# A nanobody against a helix and strand edge of a pterin dehydratase

A phenylalanine projected from a helix at the heart of this site, on a putative pterin-4-alpha-carbinolamine dehydratase from Alphaproteobacteria. Around its ring lay mostly nonpolar side chains, flanked by a lysine, an aspartate and the edge of a β-strand.

Target sequence: MHKLKENELLALTQDCPRWKIDPDGKSIRADLSFADFKAAFAFMVAVAAEADRLDHHPEWFNVYNRVQIRLTTHDADAVTDRDQALARFIEQAALSSGVSPATSPA

Starting nanobody sequence: EVQLVESGGGLVQPGGSLRLSCAASGFTIISYFMSWVRQAPGKGLEWVSYIYGKDGTTNYADSVKGRFTISRDNSKNTLYLQMNSLRAEDTASYYCARLDSSGPIKFVWGQGTLVTVSS

Modelled complex:
């Protein structure tokens, strides 16, 4: 288990722009929207399976087509490489389920 | 104490049918989203279908829509998946799943039952 250095944490948010660093730097968050509950459900199934495989689980909540996710490693009181791995998987799973763009067109 | 036990898998020819069962204990299935998911050899989990609510609202992945039917018997606390017109790509371990999203998202999985579709 490796706590992410500042440059590694910034690189993660550049690679996966839906992830935002909390002000204290100890967690990252994403707020995802899907076309409907069916798409959100398929996404949650994929993420739950990977979380079990990694033995690392998000703090996450679902209301209809929205999924709100917080990643941190409680034992480390920090974002670690375990959070990084899950965050990268979540980005790809969200794209596969048709997640709405991270920002609205201007 | 929450348990899900799947059964009914086996070997079947393309175009054939199977009915899977999932016996639930430690909770009442009508109160949760109940789902079937599957894992093809060497692949990740794929959502198949869910059923929810007292009226039994259902939904299906596009890959199985029209061929598979999810149902339940609330008096037996049992979930079913009727699989018709089976294809080779349906070969997978099938898992029963409970989703609880009343607070933080939590899934409970069964042990799985293997379905093999081959000539």
């Amino acid at each position: 288990m490796h706590k992410l250095k500042e440059n590694e944490l910034l690189a993660l948010t550049q690679d996966c722009p839906r992830w935002k660093i909390d002000p204290d730097g100890k967690s990252i968050r994403a707020d995802l929207s899907f076309a409907d509950f069916k798409a959100a459900f398929a996404f949650m199934v994929a993420v739950a399976a990977e979380a079990d495989r990694l033995d690392h689980h998000p703090e996450w909540f679902n209301v209809y087509n929205r999924v709100q996710i917080r990643l941190t490693t409680h034992d480390a009181d920090a974002v670690t490489d375990r959070d990084q791995a899950l965050a990268r998987f979540i980005e790809q799973a969200a794209l596969s389920s048709g997640v709405s763009p991270a920002t609205s067109p201007a | 104490e929450v348990q899900l036990v799947e059964s009914g898998g086996g070997l079947v020819q393309p175009g054939g049918s199977l009915r899977l069962s999932c016996a639930a204990s430690g909770f009442t299935i009508i109160s949760y989203f109940m789902s079937w998911v599957r894992q093809a050899p060497g692949k990740g989990l794929e959502w198949v279908s869910y059923i929810y609510g007292k009226d039994g609202t259902t939904n299906y992945a596009d890959s199985v829509k029209g061929r598979f039917t999810i149902s339940r018997d609330n008096s037996k606390n049992t979930l079913y998946l009727q699989m018709n017109s089976l294809r080779a790509e349906d070969t997978a371990s099938y898992y029963c799943a409970r989703l609880d999203s009343s607070g933080p998202i939590k899934f409970v999985w069964g042990q799985g039952t293997l379905v093999t579709v081959s000539s």

Residues are numbered sequentially along each chain, without an antibody numbering scheme. All structures, and all verdicts on whether binding rose, fell or held, came from computation rather than experiment.

In the starting model, the target's ring, Phe41, was surrounded by the nanobody's Phe33 and Ser35 (CDR1), Trp47 (framework), Tyr50 (CDR2) and Leu99 (CDR3). Farther along CDR3, Ile105 met the target's strand and Phe107 its helix. Each candidate was built from the running best and compared with it, and its mutations were carried forward only if it improved on that design.

## The helical face and its partners

With leucine in place of Phe107, predicted affinity decreased sharply. The CDR3 ring had covered the target's Met44, Val45 and Ala48, and without it no reliable complex could be modelled. Leucine is also hydrophobic, but its shorter, branched shape probably could not cover this patch as a flat ring did.

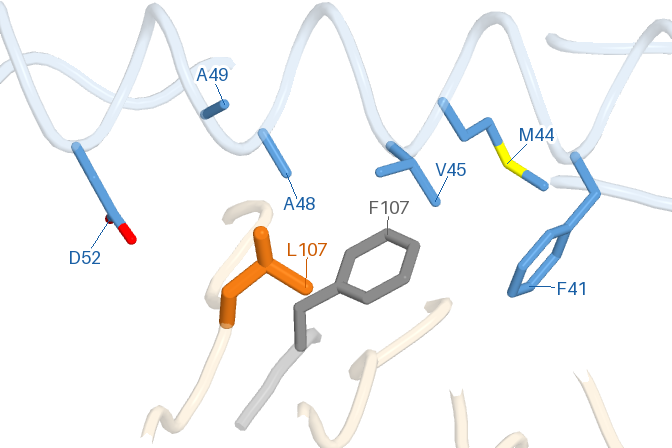
Leucine (orange) in place of Phe107 (gray), with target residues in blue, including Met44, Val45 and Ala48. The close-ups each come from a single predicted structure, whose polar contacts are dashed; a bond that most other predictions lack is treated as absent in the text.

A candidate with arginine in place of Tyr50 and leucine in place of Ser101 was a much poorer predicted binder. Tyr50 had rested against the target's Phe37 and Phe41, whereas Ser101, in CDR3, only grazed target Asn62. The new binding geometry was uncertain. A positive charge beside nonpolar rings and target Lys38 was a plausible liability, though neither mutation was tested alone.

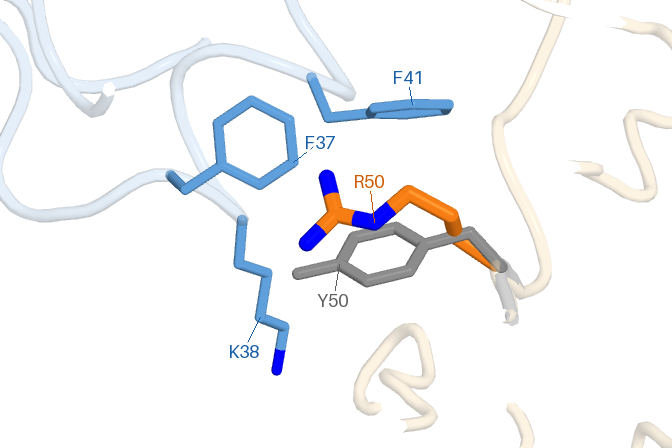
Arginine in place of Tyr50, overlaid on the earlier pose near target Phe37, Lys38 and Phe41.

Methionine in place of both Tyr50 and Ile105 was predicted to diminish binding greatly. Ile105 had nestled among the target's Met44, Trp60, Phe61 and Asn62, with its backbone hydrogen-bonded to that of Trp60. No dependable pose emerged, perhaps because flexible chains had replaced firmer shapes on both sides of the interface.

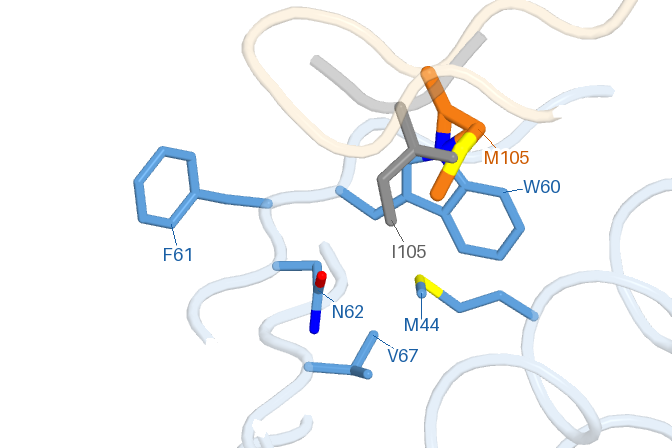
Methionine in place of Ile105, with target Met44, Trp60, Phe61, Asn62 and Val67.

Leucine in place of Phe33, together with isoleucine in place of Phe107, was expected to hurt binding. Leu33 kept the contacts with target Phe37 and Phe41, while Ile107 retained Val45 and Ala48 but missed Met44. The nanobody's Trp47, Pro104 and Ile105 also lost touch with target Val45, Phe61 and Met44, respectively. The pattern suggested trouble around position 107, without isolating it.

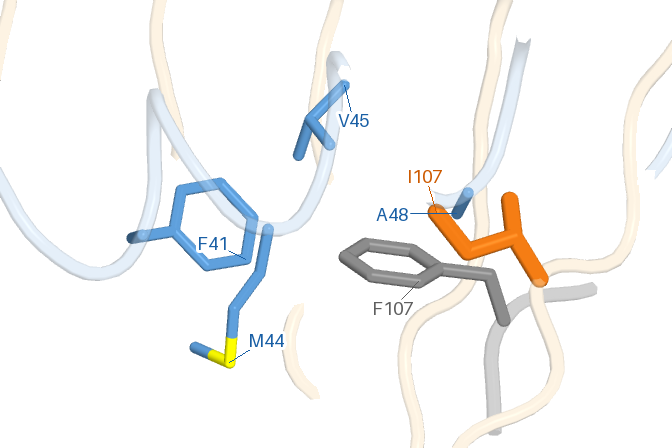
Isoleucine in place of Phe107, with target Phe41, Met44, Val45 and Ala48.

## The CDR3 turn and the strand edge

Predicted affinity decreased with arginine in place of Gly103. The glycine had only skimmed target Phe61. Arginine lay against that ring, but the neighbouring Pro104 no longer did. Glycine permits backbone angles that other residues resist, so the new contact may have come at the expense of the loop's shape.

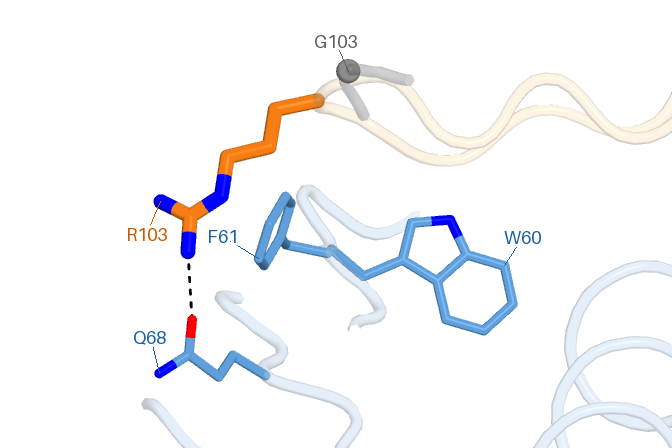
Arginine in place of Gly103, near target Trp60, Phe61 and Gln68.

Isoleucine in place of Pro104 gave a poorer predicted binder. Proline had leaned on the target's Phe61, and isoleucine met the target's Glu59 instead. A hydrocarbon side chain offers nothing to a carboxylate, so it plausibly gave up proline's contact and rigidity without compensation.

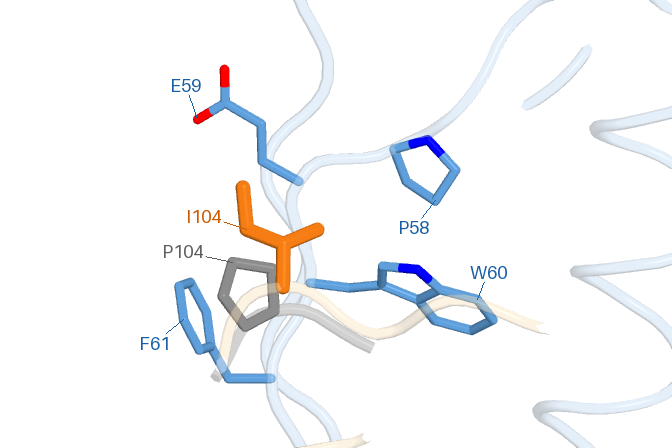
Isoleucine in place of Pro104, beside target Pro58, Glu59, Trp60 and Phe61.

## Across the nonpolar patch

The candidate with phenylalanine in place of Tyr50 was predicted to bind more weakly. Its CDR2 ring still touched target Phe37 and Phe41, and framework Trp109 even gained a contact with target Ala48. The contacts did not explain the decline, although the result implied some role for the tyrosine hydroxyl.

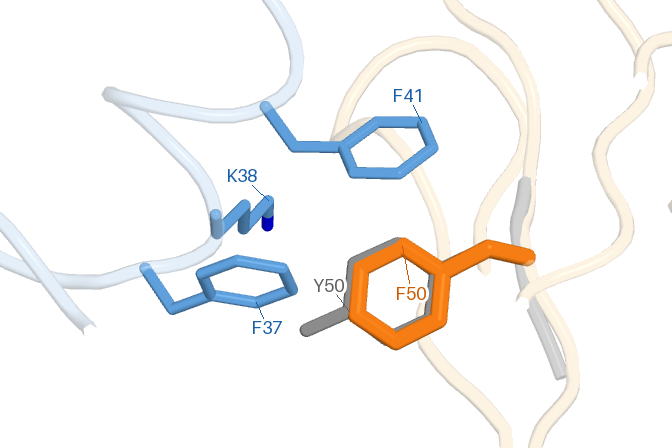
Phenylalanine in place of Tyr50, with target Phe37, Lys38 and Phe41.

On its own, methionine in place of Ile105 decreased predicted affinity. It left the target's Met44, Phe61 and Asn62 to lie among Val47, Pro58, Trp60 and Ile69, and its backbone hydrogen bond moved from target Trp60 to Pro58. The rest of CDR3 followed: Leu99 reached target Trp60, Ser101 paired with the backbone of Asn62, and Ser102 took over Phe61 from Pro104. Isoleucine, whose branched side chain suits strands, apparently held the loop in a more favorable register.

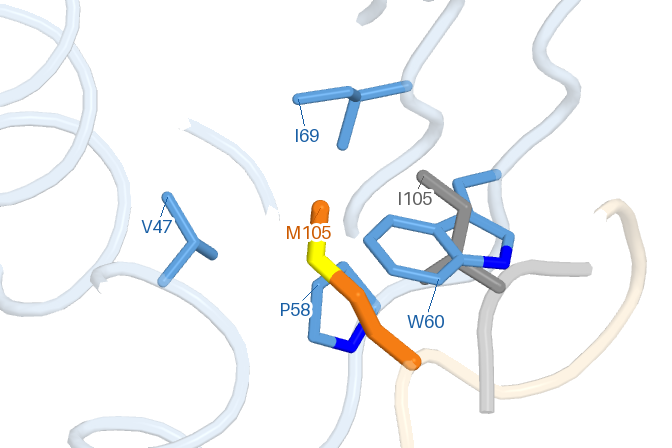
Methionine in place of Ile105, with the old binder overlaid on the new pose beside target Val47, Pro58, Trp60 and Ile69.

Combining isoleucine in place of Phe33 with methionine in place of Ile105 produced a far poorer predicted binder, with no trustworthy pose. Since Met105 alone had cost less, Ile33 seemed to add to the damage. Its branch close to the backbone may have fitted badly where Phe33 had met target Phe37 and Phe41.

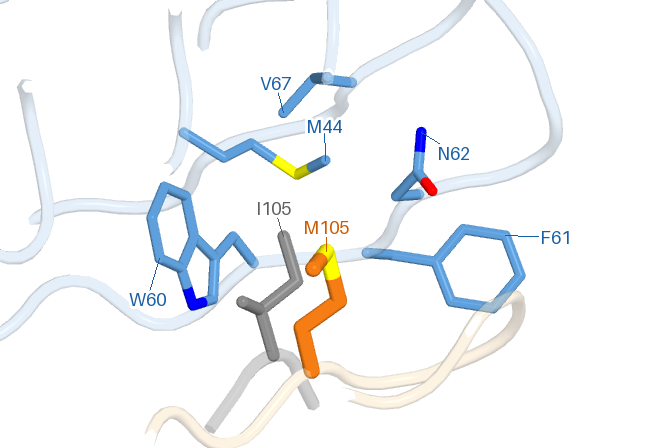
Methionine in place of Ile105, shown with target Met44, Trp60, Phe61 and Asn62.

Valine in place of Leu99 and leucine in place of Gly103 were together expected to hurt binding severely. Leu99 had touched target Phe41, and Gly103 had sat just off Phe61. The variant could not be placed reliably. Valine might have fallen short of Phe41, leucine might have strained the turn, or both.

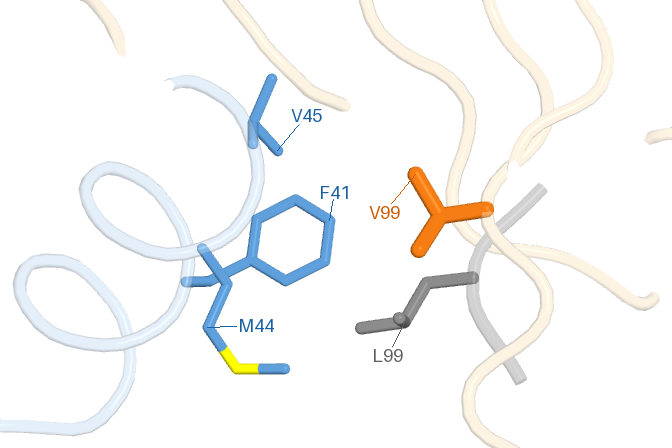
Valine in place of Leu99, near target Phe41, Met44 and Val45.

Asparagine in place of Gly103 was predicted to diminish binding. The residue's faint contact shifted from target Phe61 to Trp60, while Pro104 parted from target Phe61 and Ile105 from Met44. Even a modest polar side chain appeared to unsettle its neighbours in the loop.

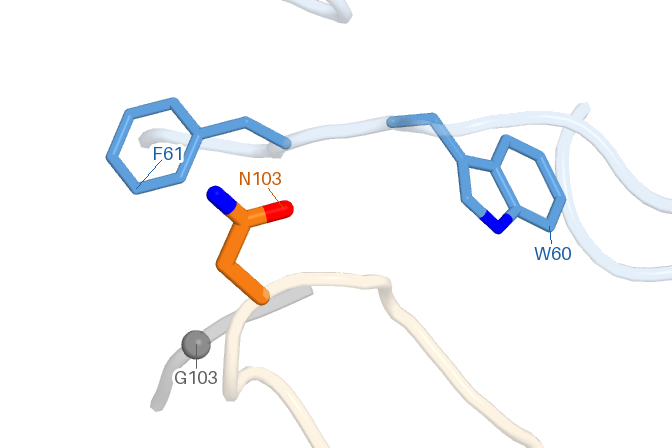
Asparagine in place of Gly103, with target Trp60 and Phe61.

Tyrosine in place of Phe107 brought a large decrease in predicted affinity and left the pose unresolved. The only addition was a hydroxyl, on the ring that had covered target Met44, Val45 and Ala48. That nonpolar setting probably lacked either room for it or a hydrogen-bonding partner.

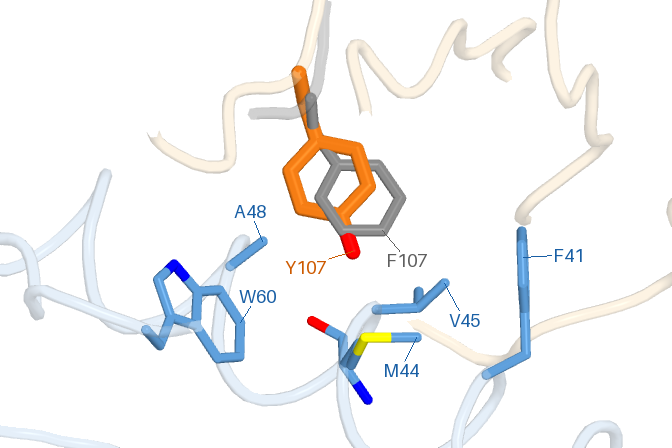
Tyrosine in place of Phe107, overlaid on the earlier pose among target Phe41, Met44, Val45, Ala48 and Trp60.

## The rims of the site

With glutamate in place of Asn59 and asparagine in place of Pro104, predicted affinity increased, and this candidate became the running best. In CDR2, Asn59 had lain against target Lys38. The glutamate only brushed it, although their opposite charges could still attract. Asn104 gave up proline's contact with target Phe61 and formed a hydrogen bond to the backbone of target Trp60. An amide suits a strand edge, where backbone groups are free to pair, but the gain could not be assigned to either mutation alone.

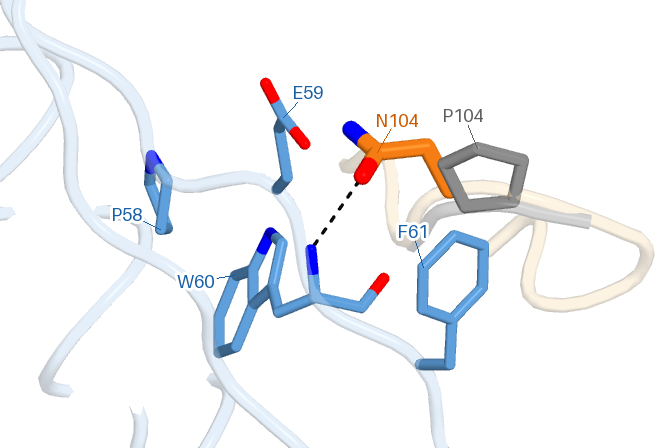
Asparagine in place of Pro104, beside target Pro58, Glu59, Trp60 and Phe61.

On this new background, tyrosine in place of Gly103 was predicted to weaken binding. Like the glycine, it made only glancing contact with target Trp60 and Phe61, so the contacts offered no explanation. The result fitted the idea that the turn preferred glycine's backbone freedom.

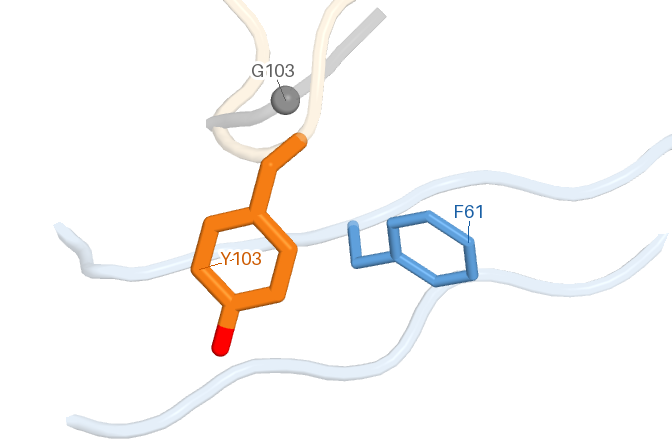
Tyrosine in place of Gly103, next to target Phe61.

## Around the target's Phe41 and Met44

A candidate carrying tyrosine in place of Phe33 and glutamine in place of Leu99 was predicted to bind far more weakly. Both original residues had touched target Phe41, and Phe33 also met Phe37. No credible complex remained. Each mutation brought a polar group to a nonpolar cluster, where shedding water would probably be costly, though their effects were not separated.

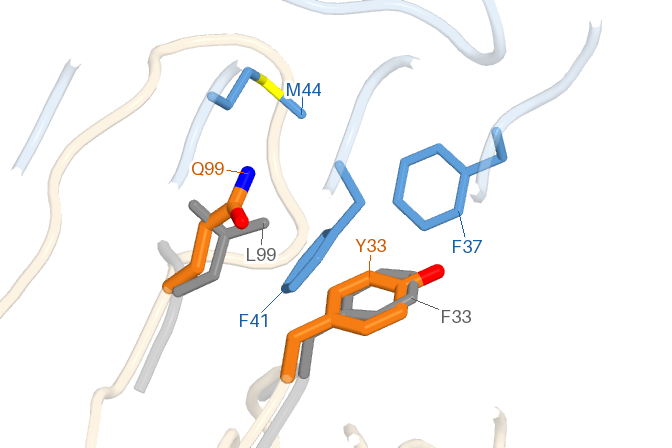
Tyrosine in place of Phe33 and glutamine in place of Leu99, with target Phe37, Phe41 and Met44.

Predicted affinity decreased steeply with asparagine in place of Ser35. The small CDR1 serine had sat directly against target Phe41, and the variant had no well-defined pose. The larger amide most likely crowded the space occupied by the target's ring.

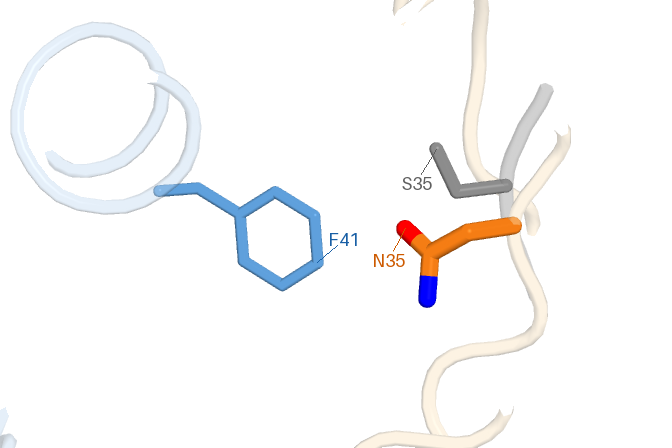
Asparagine in place of Ser35, facing target Phe41.

Valine in place of Ser101, paired with proline in place of Ile105, made a much poorer predicted binder whose placement was uncertain. Ser101 had scarcely reached target Asn62, but Ile105 had bridged Met44 and the strand while hydrogen-bonding to Trp60 through its backbone. Proline lacks a backbone NH and pairs poorly with strands, making it the likelier, though unproven, cause.

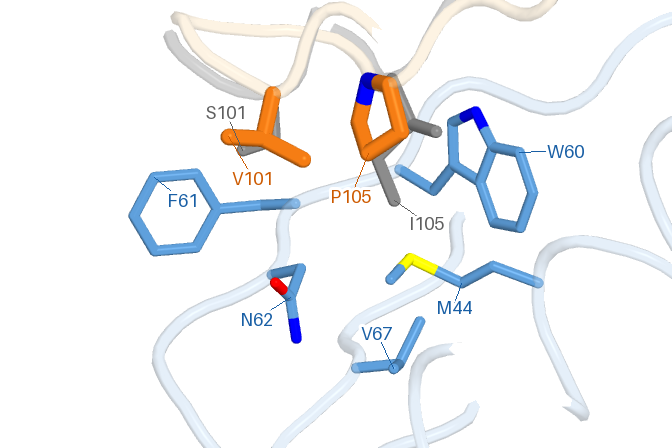
Proline in place of Ile105 and valine in place of Ser101, with target Met44, Trp60, Phe61 and Asn62.

Methionine in place of Phe107 was expected to hurt binding greatly. In the running best, the ring touched target Phe41 as well as Met44, Val45 and Ala48. With methionine, no convincing pose was found. As with leucine, hydrophobicity seemed insufficient without the ring's breadth and stiffness.

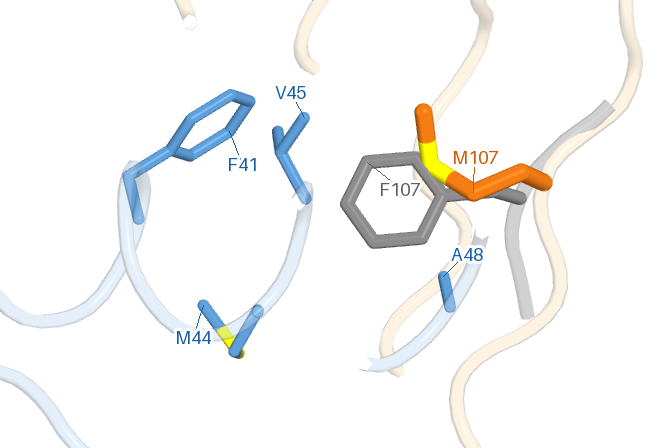
Methionine in place of Phe107, overlaid on the earlier pose with target Phe41, Met44, Val45 and Ala48.

Leucine in place of Phe33 was predicted to boost binding, and the mutation was kept. Leu33 preserved the contacts with target Phe37 and Phe41, while framework Trp47 lost its contact with target Val45. These changes did not explain the gain, though leucine may simply have fitted the two rings more comfortably. The earlier setback with Leu33 thus more probably arose from Ile107, although the background had since changed.

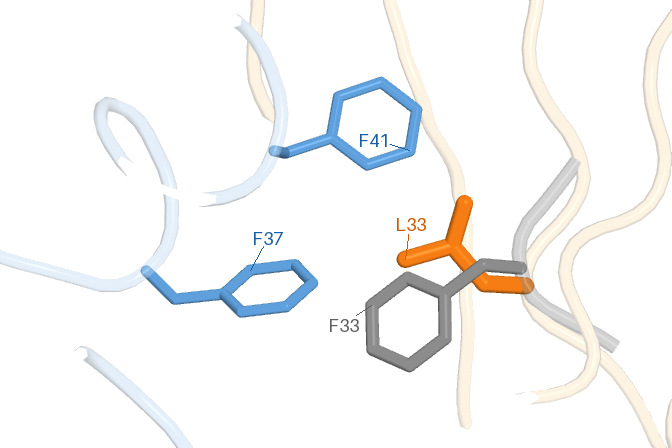
Leucine in place of Phe33, against target Phe37 and Phe41.

## The interface as a whole

The best design overall carried leucine in place of Phe33, glutamate in place of Asn59 and asparagine in place of Pro104. It was predicted to bind much more tightly than the starting nanobody, and its interface was modelled with confidence.

Final nanobody sequence: EVQLVESGGGLVQPGGSLRLSCAASGFTIISYLMSWVRQAPGKGLEWVSYIYGKDGTTEYADSVKGRFTISRDNSKNTLYLQMNSLRAEDTASYYCARLDSSGNIKFVWGQGTLVTVSS

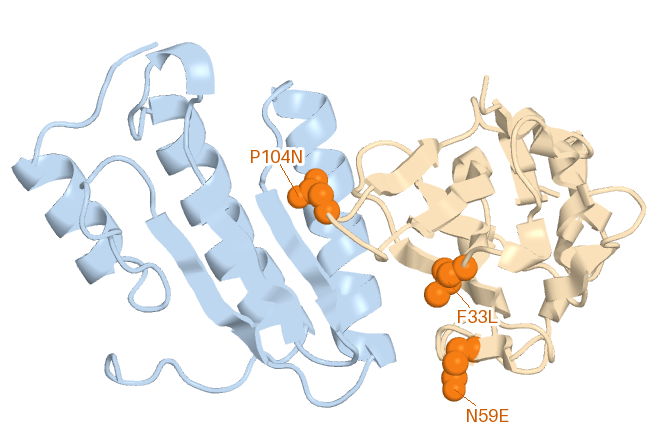
The whole final complex, with the target pale blue, the nanobody pale orange and the side chains that differ from the start as orange spheres.

Around the target's Phe37 and Phe41, the predictions favored a closely fitted, largely nonpolar surface: leucine at nanobody position 33, a small serine at 35, tyrosine with its hydroxyl at 50 and leucine at 99. Over target Met44, Val45 and Ala48, they favored phenylalanine at 107 above every replacement tried. At the strand edge, they favored glycine at 103 and a branched isoleucine at 105, its backbone paired with target Trp60. A hydrogen-bonding asparagine at 104 and a glutamate at 59 were favored as a pair.

The framework contributed too, although it was never varied. The nanobody's Val37, Leu45 and Trp47 lined the helix, its Asp62 formed a salt bridge with target Lys38, and its Trp109 hydrogen-bonded to target Asp52.

The predictions argued against added bulk at nanobody position 35, any of the tested side chains at 103, and new polar groups facing the nonpolar core. They also disfavored treating hydrophobic residues as interchangeable at 105 and 107, where shape appeared to matter as much as nonpolar character.